The binder covers a patch of the target where a strand surface bearing hydrophobic side chains lies between short helices and loops, with polar and charged residues around it. The target is an integron-associated effector binding protein domain-containing protein from Paenibacillus, and the binder is a helical minibinder of 65 residues.

Target sequence: MNDRDNVNIREVLQVRSTYIETIRLIGFLGKRLEDQNELFPMLKSRMHEIPEKLSDKPCLTILPAGLAPFVGVEVTENDDVPEGMTSCTIPADEYMVFRFETKHIGSFWERICSEENQAYYGIDLAKPRFEMFTSELEAEGVVEWYIPRREDRKSV

Starting binder: SDEEEVKELMDAAVHSQVYIHVWFKGDDEKADELEEILSKAKSNEEIKEYFENHPEEVLEIIKRN

Folding the sequences together gives this model.
């Protein structure tokens, strides 16, 4: 096969590990992955109702059960939830962070989570994974995916 | 190239329309305009069809000063 366009994602991805403290979110839960297209506008329209926000940018969380999306905003406390919203708490953990330019989103999203790369990077798809949107990342045109590290690969 | 930029933006939009804002690096005026056009699409296939059939309209938004 002479596919010269087959990019080795491991050469293009910027990958690091980091420890992330508990993330408390308020927002909307979907049932299947494509529901996120409706959840982002819903959050945008009701963002003003959410108290004690740490950011005005969303967080997309993918829950392992059914790949259910949760689209919310980070808050200091998530025990005061507006009508029709719910909360999501992402436990503190060690994450592998995959950084890449938005131009690669159509090809890299699924390839990062392949069985081959799960083994190579030591990532655990049985736990919630997330993307945090920020003004800084947006201005650079890049995304960062946070995927929990497998227990047998963690630093301590 | 113009063809690569249109394809990149199509891929972002088909993945999720939130990535249109990231692709435009926070130029919300351009991103919101494209989102409004795409709000009429009922599927990812219709989004893809718009980009494939109207690349010149997409390029006008991309290239606007």
């Amino acid at each position: 096969m002479n596919d010269r366009d087959n990019v080795n994602i491991r050469e293009v991805l910027q990958v690091r590990s980091t420890y992330i403290e508990t993330i408390r979110l308020i927002g909307f839960l979907g049932k299947r992955l494509e529901d996120q297209n409706e959840l982002f506008p819903m959050l945008k329209s009701r963002m003003h109702e959410i108290p004690e926000k740490l950011s005005d940018k969303p967080c997309l969380t993918i829950l392992p059960a059914g790949l259910a999306p949760f689209v919310g905003v980070e808050v200091t406390e998530n025990d005061d939830v507006p009508e029709g919203m719910t909360s999501c708490t992402i436990p503190a953990d060690e994450y592998m962070v995959f950084r890449f330019e938005t131009k690669h989103i159509g090809s890299f999203w699924e390839r990062i989570c392949s069985e081959e790369n799960q083994a190579y990077y030591g990532i655990d798809l049985a736990k919630p994974r997330f993307e945090m949107f920020t003004s800084e990342l947006e201005a650079e045109g890049v995304v960062e995916w946070y995927i929990p590290r497998r227990e047998d690969r963690k630093s301590v | 190239s113009d063809e690569e930029e249109v394809k990149e933006l199509m891929d972002a939009a088909v993945h999720s329309q939130v990535y249109i804002h990231v692709w435009f690096k926070g130029d919300d005026e351009k991103a919101d305009e494209l989102e409004e056009i795409l709000s009429k699409a009922k599927s990812n296939e219709e989004i893809k069809e718009y980009f494939e059939n109207h690349p010149e309209e997409v390029l006008e938004i991309i290239k606007r000063n």

All structures and outcomes here are computer predictions, and none has been measured. Each candidate carries one binder mutation and is compared with the parent, the best design up to that point.

## Candidate 1: S16L

Q: How does S16L compare with the parent in predicted affinity?

A: It falls far short. The binder's Ser16, in the loop after the first helix, hydrogen-bonds to the target's Asn37. With leucine, the model cannot place the binder reliably. The turn may lack room for a bulky side chain, so serine stays.

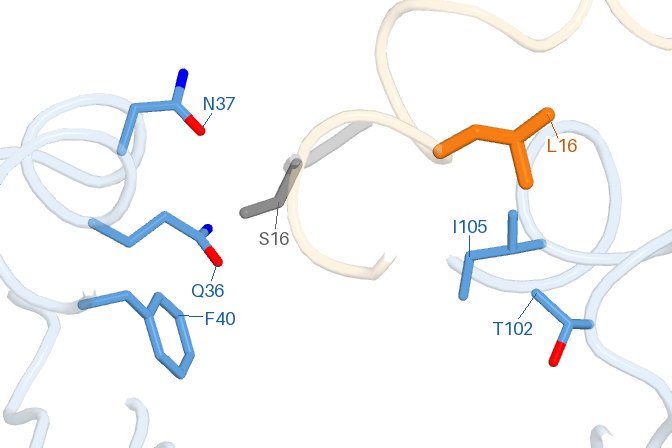
S16L laid onto the parent's pose near target Gln36, Asn37 and Phe40, with the old side chain gray, the new one orange and target residues blue. In every panel, a dashed line is a polar contact in that particular model; some don't hold up in repeat predictions, and the text doesn't count them.

## Candidate 2: D11N

Q: Does D11N leave predicted binding intact?

A: Yes, essentially untouched. Asp11, in the binder's first helix, only grazes the target's Ile105 and Gly106, and neutral asparagine makes no lasting contact. The charge seems to matter little here, and the parent is kept.

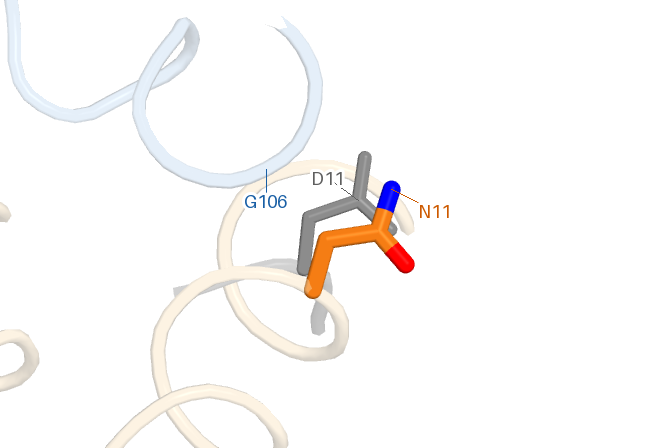
D11N beside target Gly106.

## Candidate 3: K25M

Q: What does K25M do to the modelled strength of the complex?

A: It weakens it. Lys25, in the loop after the binder's second helix, lies along the target's Ala139, Glu140 and Gly141. Methionine loses Gly141 and gives up a positive charge that probably suits this acidic edge. Lysine stays.

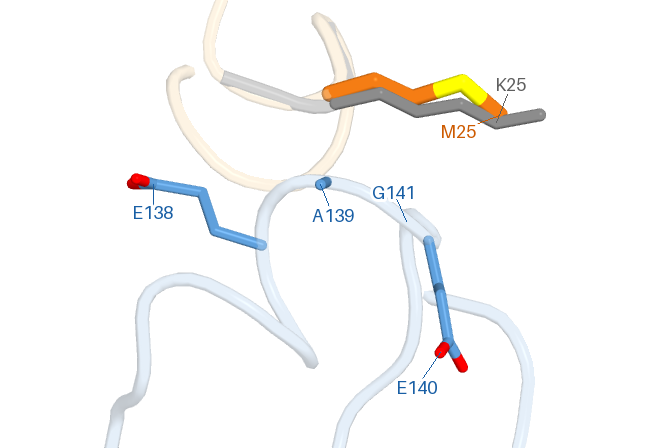
K25M beside target Glu138, Ala139, Glu140 and Gly141.

## Candidate 4: V22E

Q: How does the predicted affinity of V22E compare with the parent's?

A: It is lower. Val22, in the binder's second helix, nestles against the target's Thr102, Phe133, Gly141 and Val142. Glutamate loses the last two and brings a negative charge near the target's Glu131. Repulsion and a poorer nonpolar fit are plausible causes, and valine is retained.

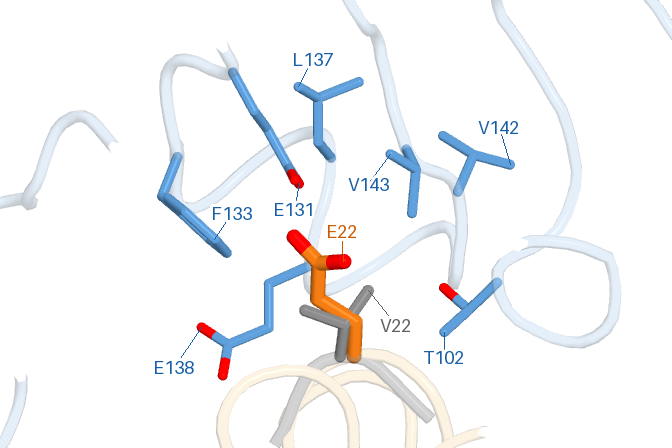
V22E among target Thr102, Glu131, Phe133 and Glu138.

## Candidate 5: D11E

Q: Is binding expected to survive D11E?

A: Yes, with little change. The longer acid still only brushes the target's Ile105 and Gly106. Elsewhere, the binder's Glu35 gains a salt bridge to target Lys44, while binder Lys25 leaves target Glu140. Position 11 again looks tolerant, and aspartate stays.

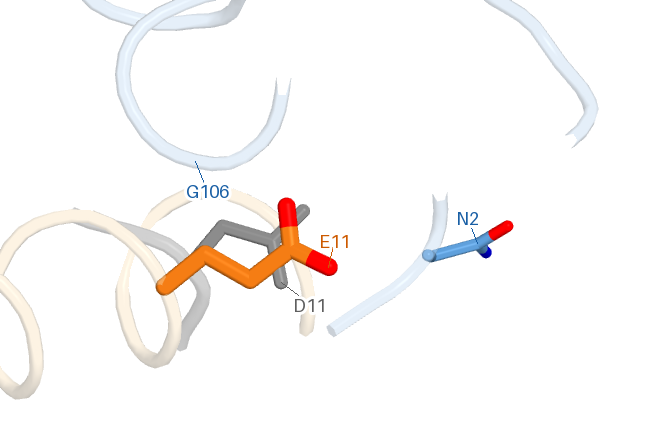
D11E with target Asn2 and Gly106.

## Candidate 6: D32E

Q: What effect does D32E have on the computed strength of the complex?

A: Nothing notable. Asp32, in the binder's third helix, forms a salt bridge with the target's Lys44, and glutamate does the same. A flexible lysine can presumably meet either acid. The parent stands.

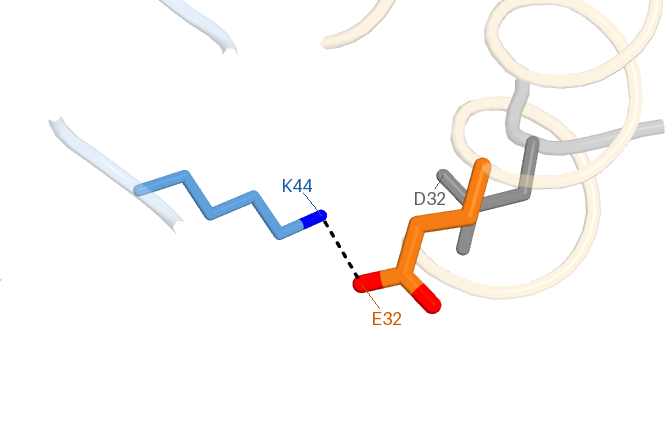
D32E opposite target Lys44.

## Candidate 7: E8D

Q: How does E8D measure up to the parent in predicted affinity?

A: It matches it closely. Glu8, in the binder's first helix, rests against the target's Lys103, and the shorter aspartate keeps both contact and charge. The binder's Trp23 loses touch with target Thr102 at no evident cost. The mutation is not kept.

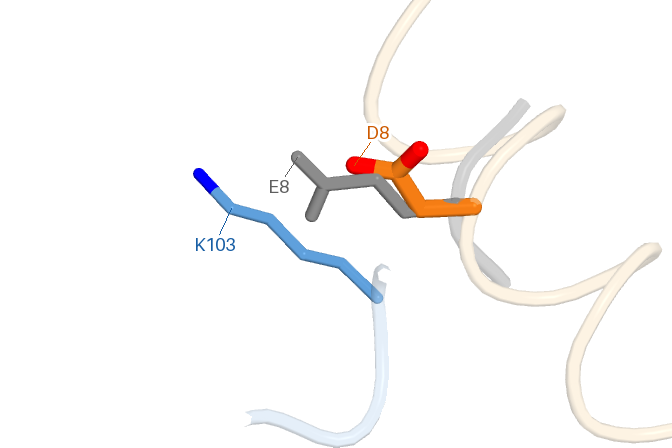
E8D next to target Lys103.

## Candidate 8: S16G

Q: Does S16G preserve predicted binding?

A: Yes, and it improves it. Glycine gives up the serine's hydrogen bond and only skims the target's Asn37. The binder's His15 and Val22 also lose contact with target Trp109 and Thr102, respectively, so the contacts do not explain the gain.

Given the leucine result, the turn may favor minimal bulk, or a backbone shape that glycine adopts easily. This candidate becomes the parent.

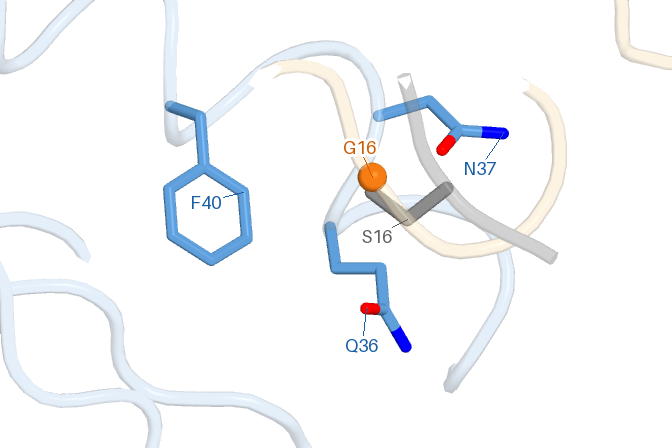
S16G near target Gln36, Asn37 and Phe40.

## Candidate 9: N44L

Q: What does N44L do to the predicted strength of the complex?

A: Very little. Asn44, in the binder's fourth helix, hydrogen-bonds to the target's Asn37. Leucine cannot do so, and it makes only glancing contact with target Glu34. That bond appears dispensable, but with no gain the parent is unchanged.

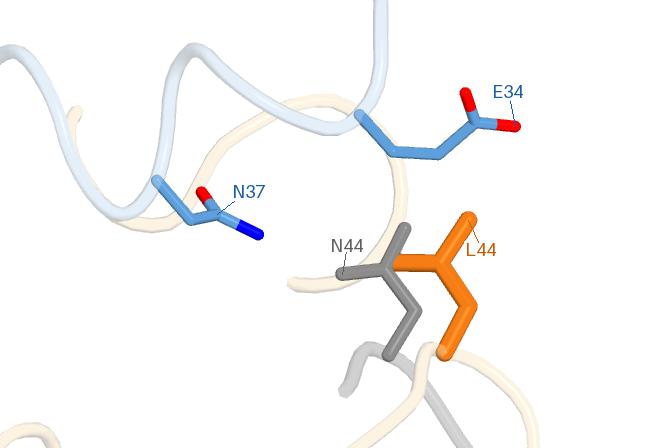
N44L near target Glu34 and Asn37.

## Candidate 10: V18P

Q: How does V18P compare with the parent in modelled affinity?

A: It outperforms it. Val18, near the start of the binder's second helix, sits against the target's Phe40 and Phe133. Proline keeps both and also reaches target Pro58, while the backbone of binder His15 gains a hydrogen bond to target Gln36.

Proline is well tolerated in a helix's first turn, and its compact ring may help seat this segment on the hydrophobic patch. The mutation is carried forward.

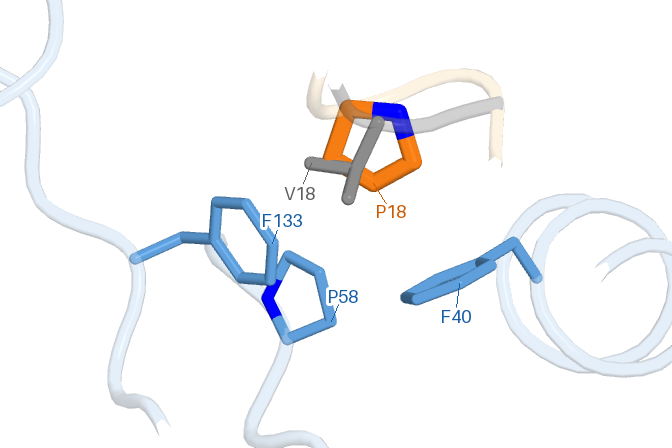
V18P against target Phe40, Pro58 and Phe133.

## Candidate 11: V22R

Q: Does V22R leave computed binding intact?

A: No, it impairs it. Arginine keeps most of valine's neighbors, forms a salt bridge with the target's Glu131 and hydrogen-bonds to the backbone of target Val142. However, the binder's Pro18 loses target Pro58, and the Val14 backbone loses its bond to target Asn37.

Both charges have now fared worse than valine, which suggests that the site prefers something small and nonpolar. Valine stays.

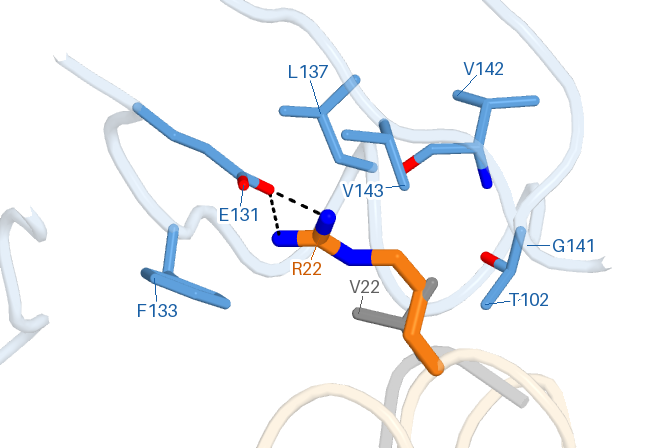
V22R among target Glu131, Phe133, Gly141 and Val142.

## Candidate 12: Y19M

Q: What does Y19M do to the expected strength of the complex?

A: It strengthens it. Tyr19, in the binder's second helix, contacts the target's Ile105, Phe133 and Val143 and hydrogen-bonds to its Glu131. Methionine keeps those hydrophobic neighbors and adds target Thr102. The binder's His15 now bonds to Glu131 in tyrosine's place, and also bonds to target Gln36.

A slimmer, flexible side chain may fit this hollow better while leaving room for the histidine. This candidate is the new parent.

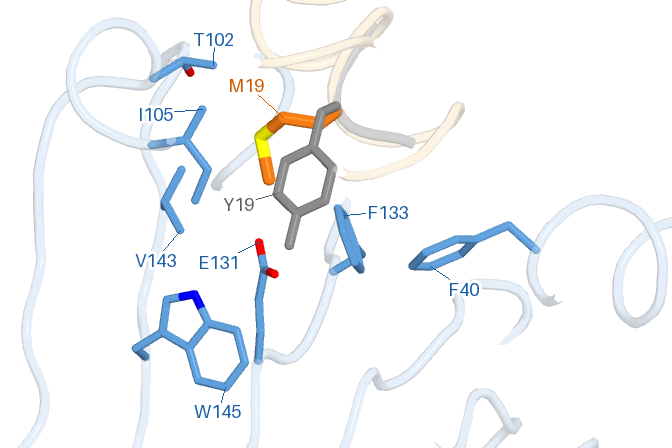
Y19M among target Thr102, Ile105, Glu131, Phe133 and Val143.

## Candidate 13: E35D

Q: How does E35D compare with the parent in predicted affinity?

A: They are about level. In this parent, Glu35 of the binder's third helix is only just within reach of the target's Lys44. The shorter aspartate holds no consistent contact, so there was probably little to lose. Glutamate is retained.

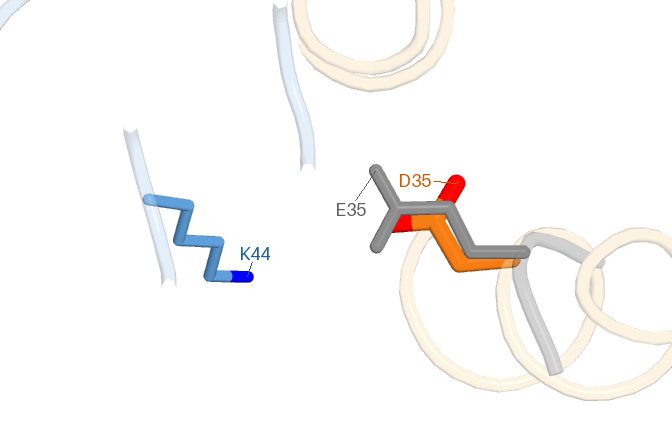
E35D near target Lys44.

## Candidate 14: V22R

Q: With Met19 in place, does V22R leave predicted binding intact?

A: No, it impairs it again. Arginine forms a salt bridge with the target's Glu131 and hydrogen-bonds to the backbones of target Met132 and Val142. Meanwhile, the binder's Pro18 loses target Pro58, and Met19 loses target Ile105. The new polar bonds seem not to repay the disturbed hydrophobic packing, so valine stays.

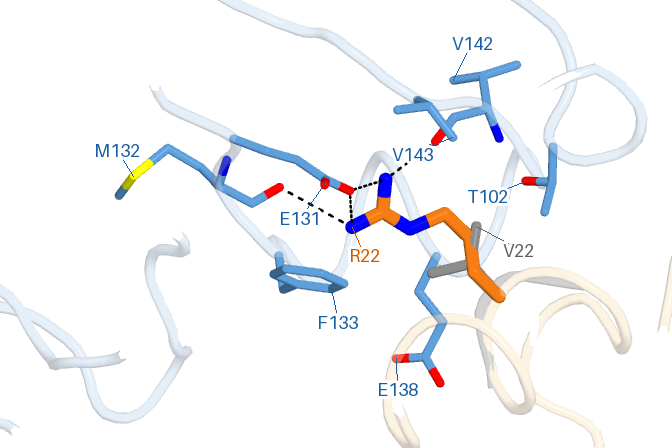
V22R with target Glu131, Met132, Phe133 and Val142.

## Candidate 15: P18V

Q: What does the reversion P18V do to the modelled strength of the complex?

A: Nothing of note. Valine now contacts the target's Phe40, Pro58 and Phe133, just as proline does. Proline's earlier advantage apparently depends on its surroundings, and with Met19 present either compact, nonpolar residue serves. The parent keeps proline.

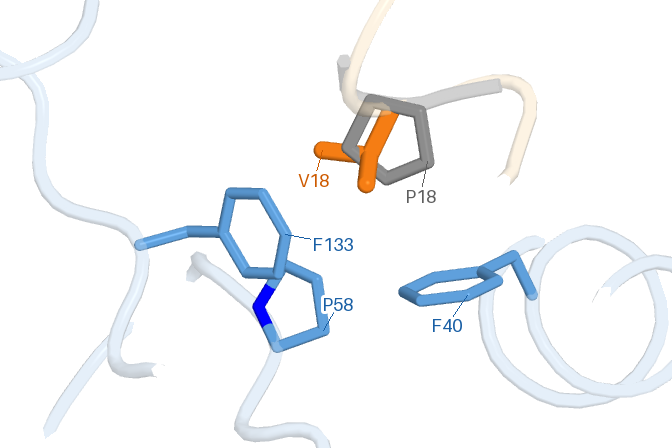
P18V against target Phe40, Pro58 and Phe133.

## Candidate 16: P18R

Q: How does P18R fare against the parent in predicted affinity?

A: It falls far below it. Arginine keeps proline's contacts and adds a salt bridge to the target's Glu138, but puts a positive charge near target Lys57. The backbones of binder Ala13 and Val14 lose their hydrogen bonds to target Asn37, and binder Asp11 leaves target Gly106.

A long, charged side chain on this hydrophobic patch probably unseats the first helix. Proline stays.

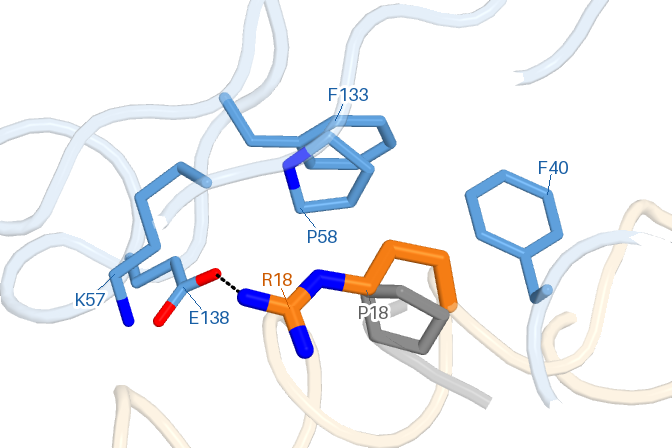
P18R among target Phe40, Lys57, Pro58, Phe133 and Glu138.

## Candidate 17: H21N

Q: Is H21N predicted to leave binding intact?

A: No, it impairs it severely. His21, in the binder's second helix, leans on the target's Glu138, and so does asparagine, so the local contact does not explain the drop. Farther off, binder Ala13 and Val14 again lose their backbone bonds to target Asn37, and contacts gained by binder Val22 and Asp32 do not compensate. The ring may help hold the binder's orientation, and histidine is kept.

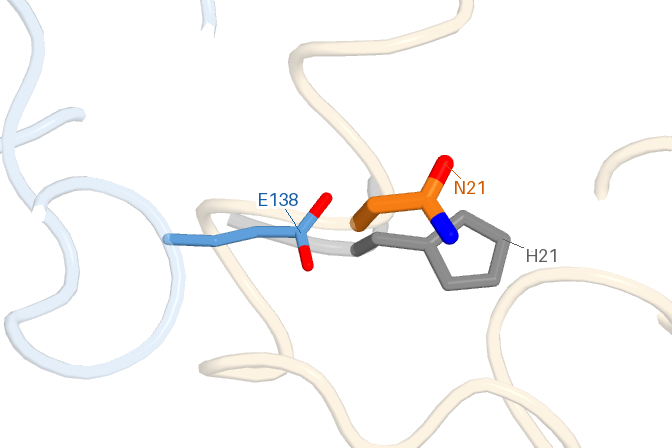
H21N beside target Glu138.

## Candidate 18: H15D

Q: What does H15D do to the computed strength of the complex?

A: It weakens it greatly. His15, at the end of the binder's first helix, hydrogen-bonds to the target's Gln36 and Glu131 and rests on its Ile105. With aspartate, the model finds no dependable binding arrangement. A short acid would likely repel Glu131 and cover Ile105 poorly. Histidine stays.

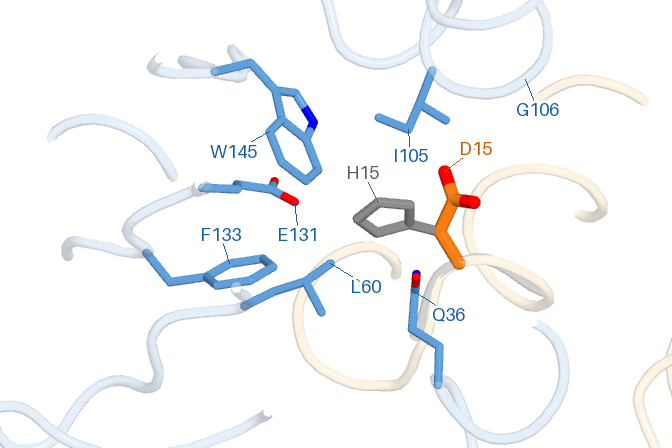
H15D laid onto the parent's pose near target Gln36, Ile105 and Glu131.

## The final design and its target

The best design overall is candidate 12, which combines S16G, V18P and Y19M. It is predicted to bind far better than the starting design, and the model is confident of its interface.

Final binder: SDEEEVKELMDAAVHGQPMIHVWFKGDDEKADELEEILSKAKSNEEIKEYFENHPEEVLEIIKRN

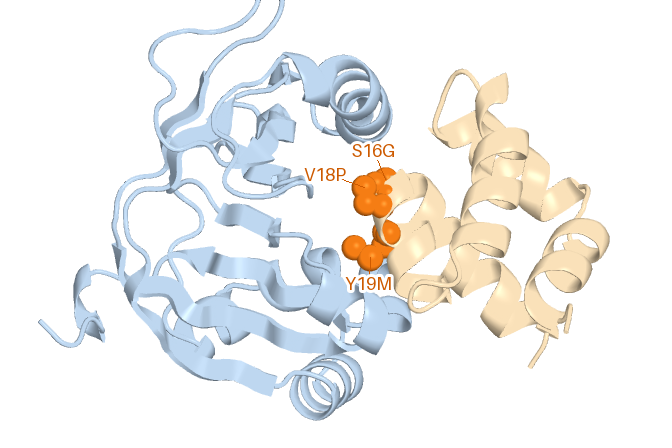
The whole final complex, with the target pale blue, the binder pale orange and the side chains that differ from the start as orange spheres.

The predictions favor a nonpolar center on the binder's second helix. Position 18 suits compact proline or valine against the target's Phe40, Pro58 and Phe133. Position 19 does better with methionine than tyrosine beside target Ile105, Phe133 and Val143. Position 22 prefers valine to either charged residue tried, next to target Phe133, Gly141 and Val142.

Around that center, they favor binder His15 bonding to target Gln36 and Glu131, glycine at position 16, and the backbones of binder Ala13 and Val14 bonding to target Asn37. The binder's His21 and Lys25 are worth keeping along the acidic edge formed by target Glu138 and Glu140. Binder positions 8, 11, 32, 35 and 44 tolerate the mutations tried, without gain.

The changes to avoid, on these predictions, are bulk at position 16, an acid at 15, asparagine at 21, methionine at 25, and long, charged side chains at 18 or 22, even when they offer a new salt bridge.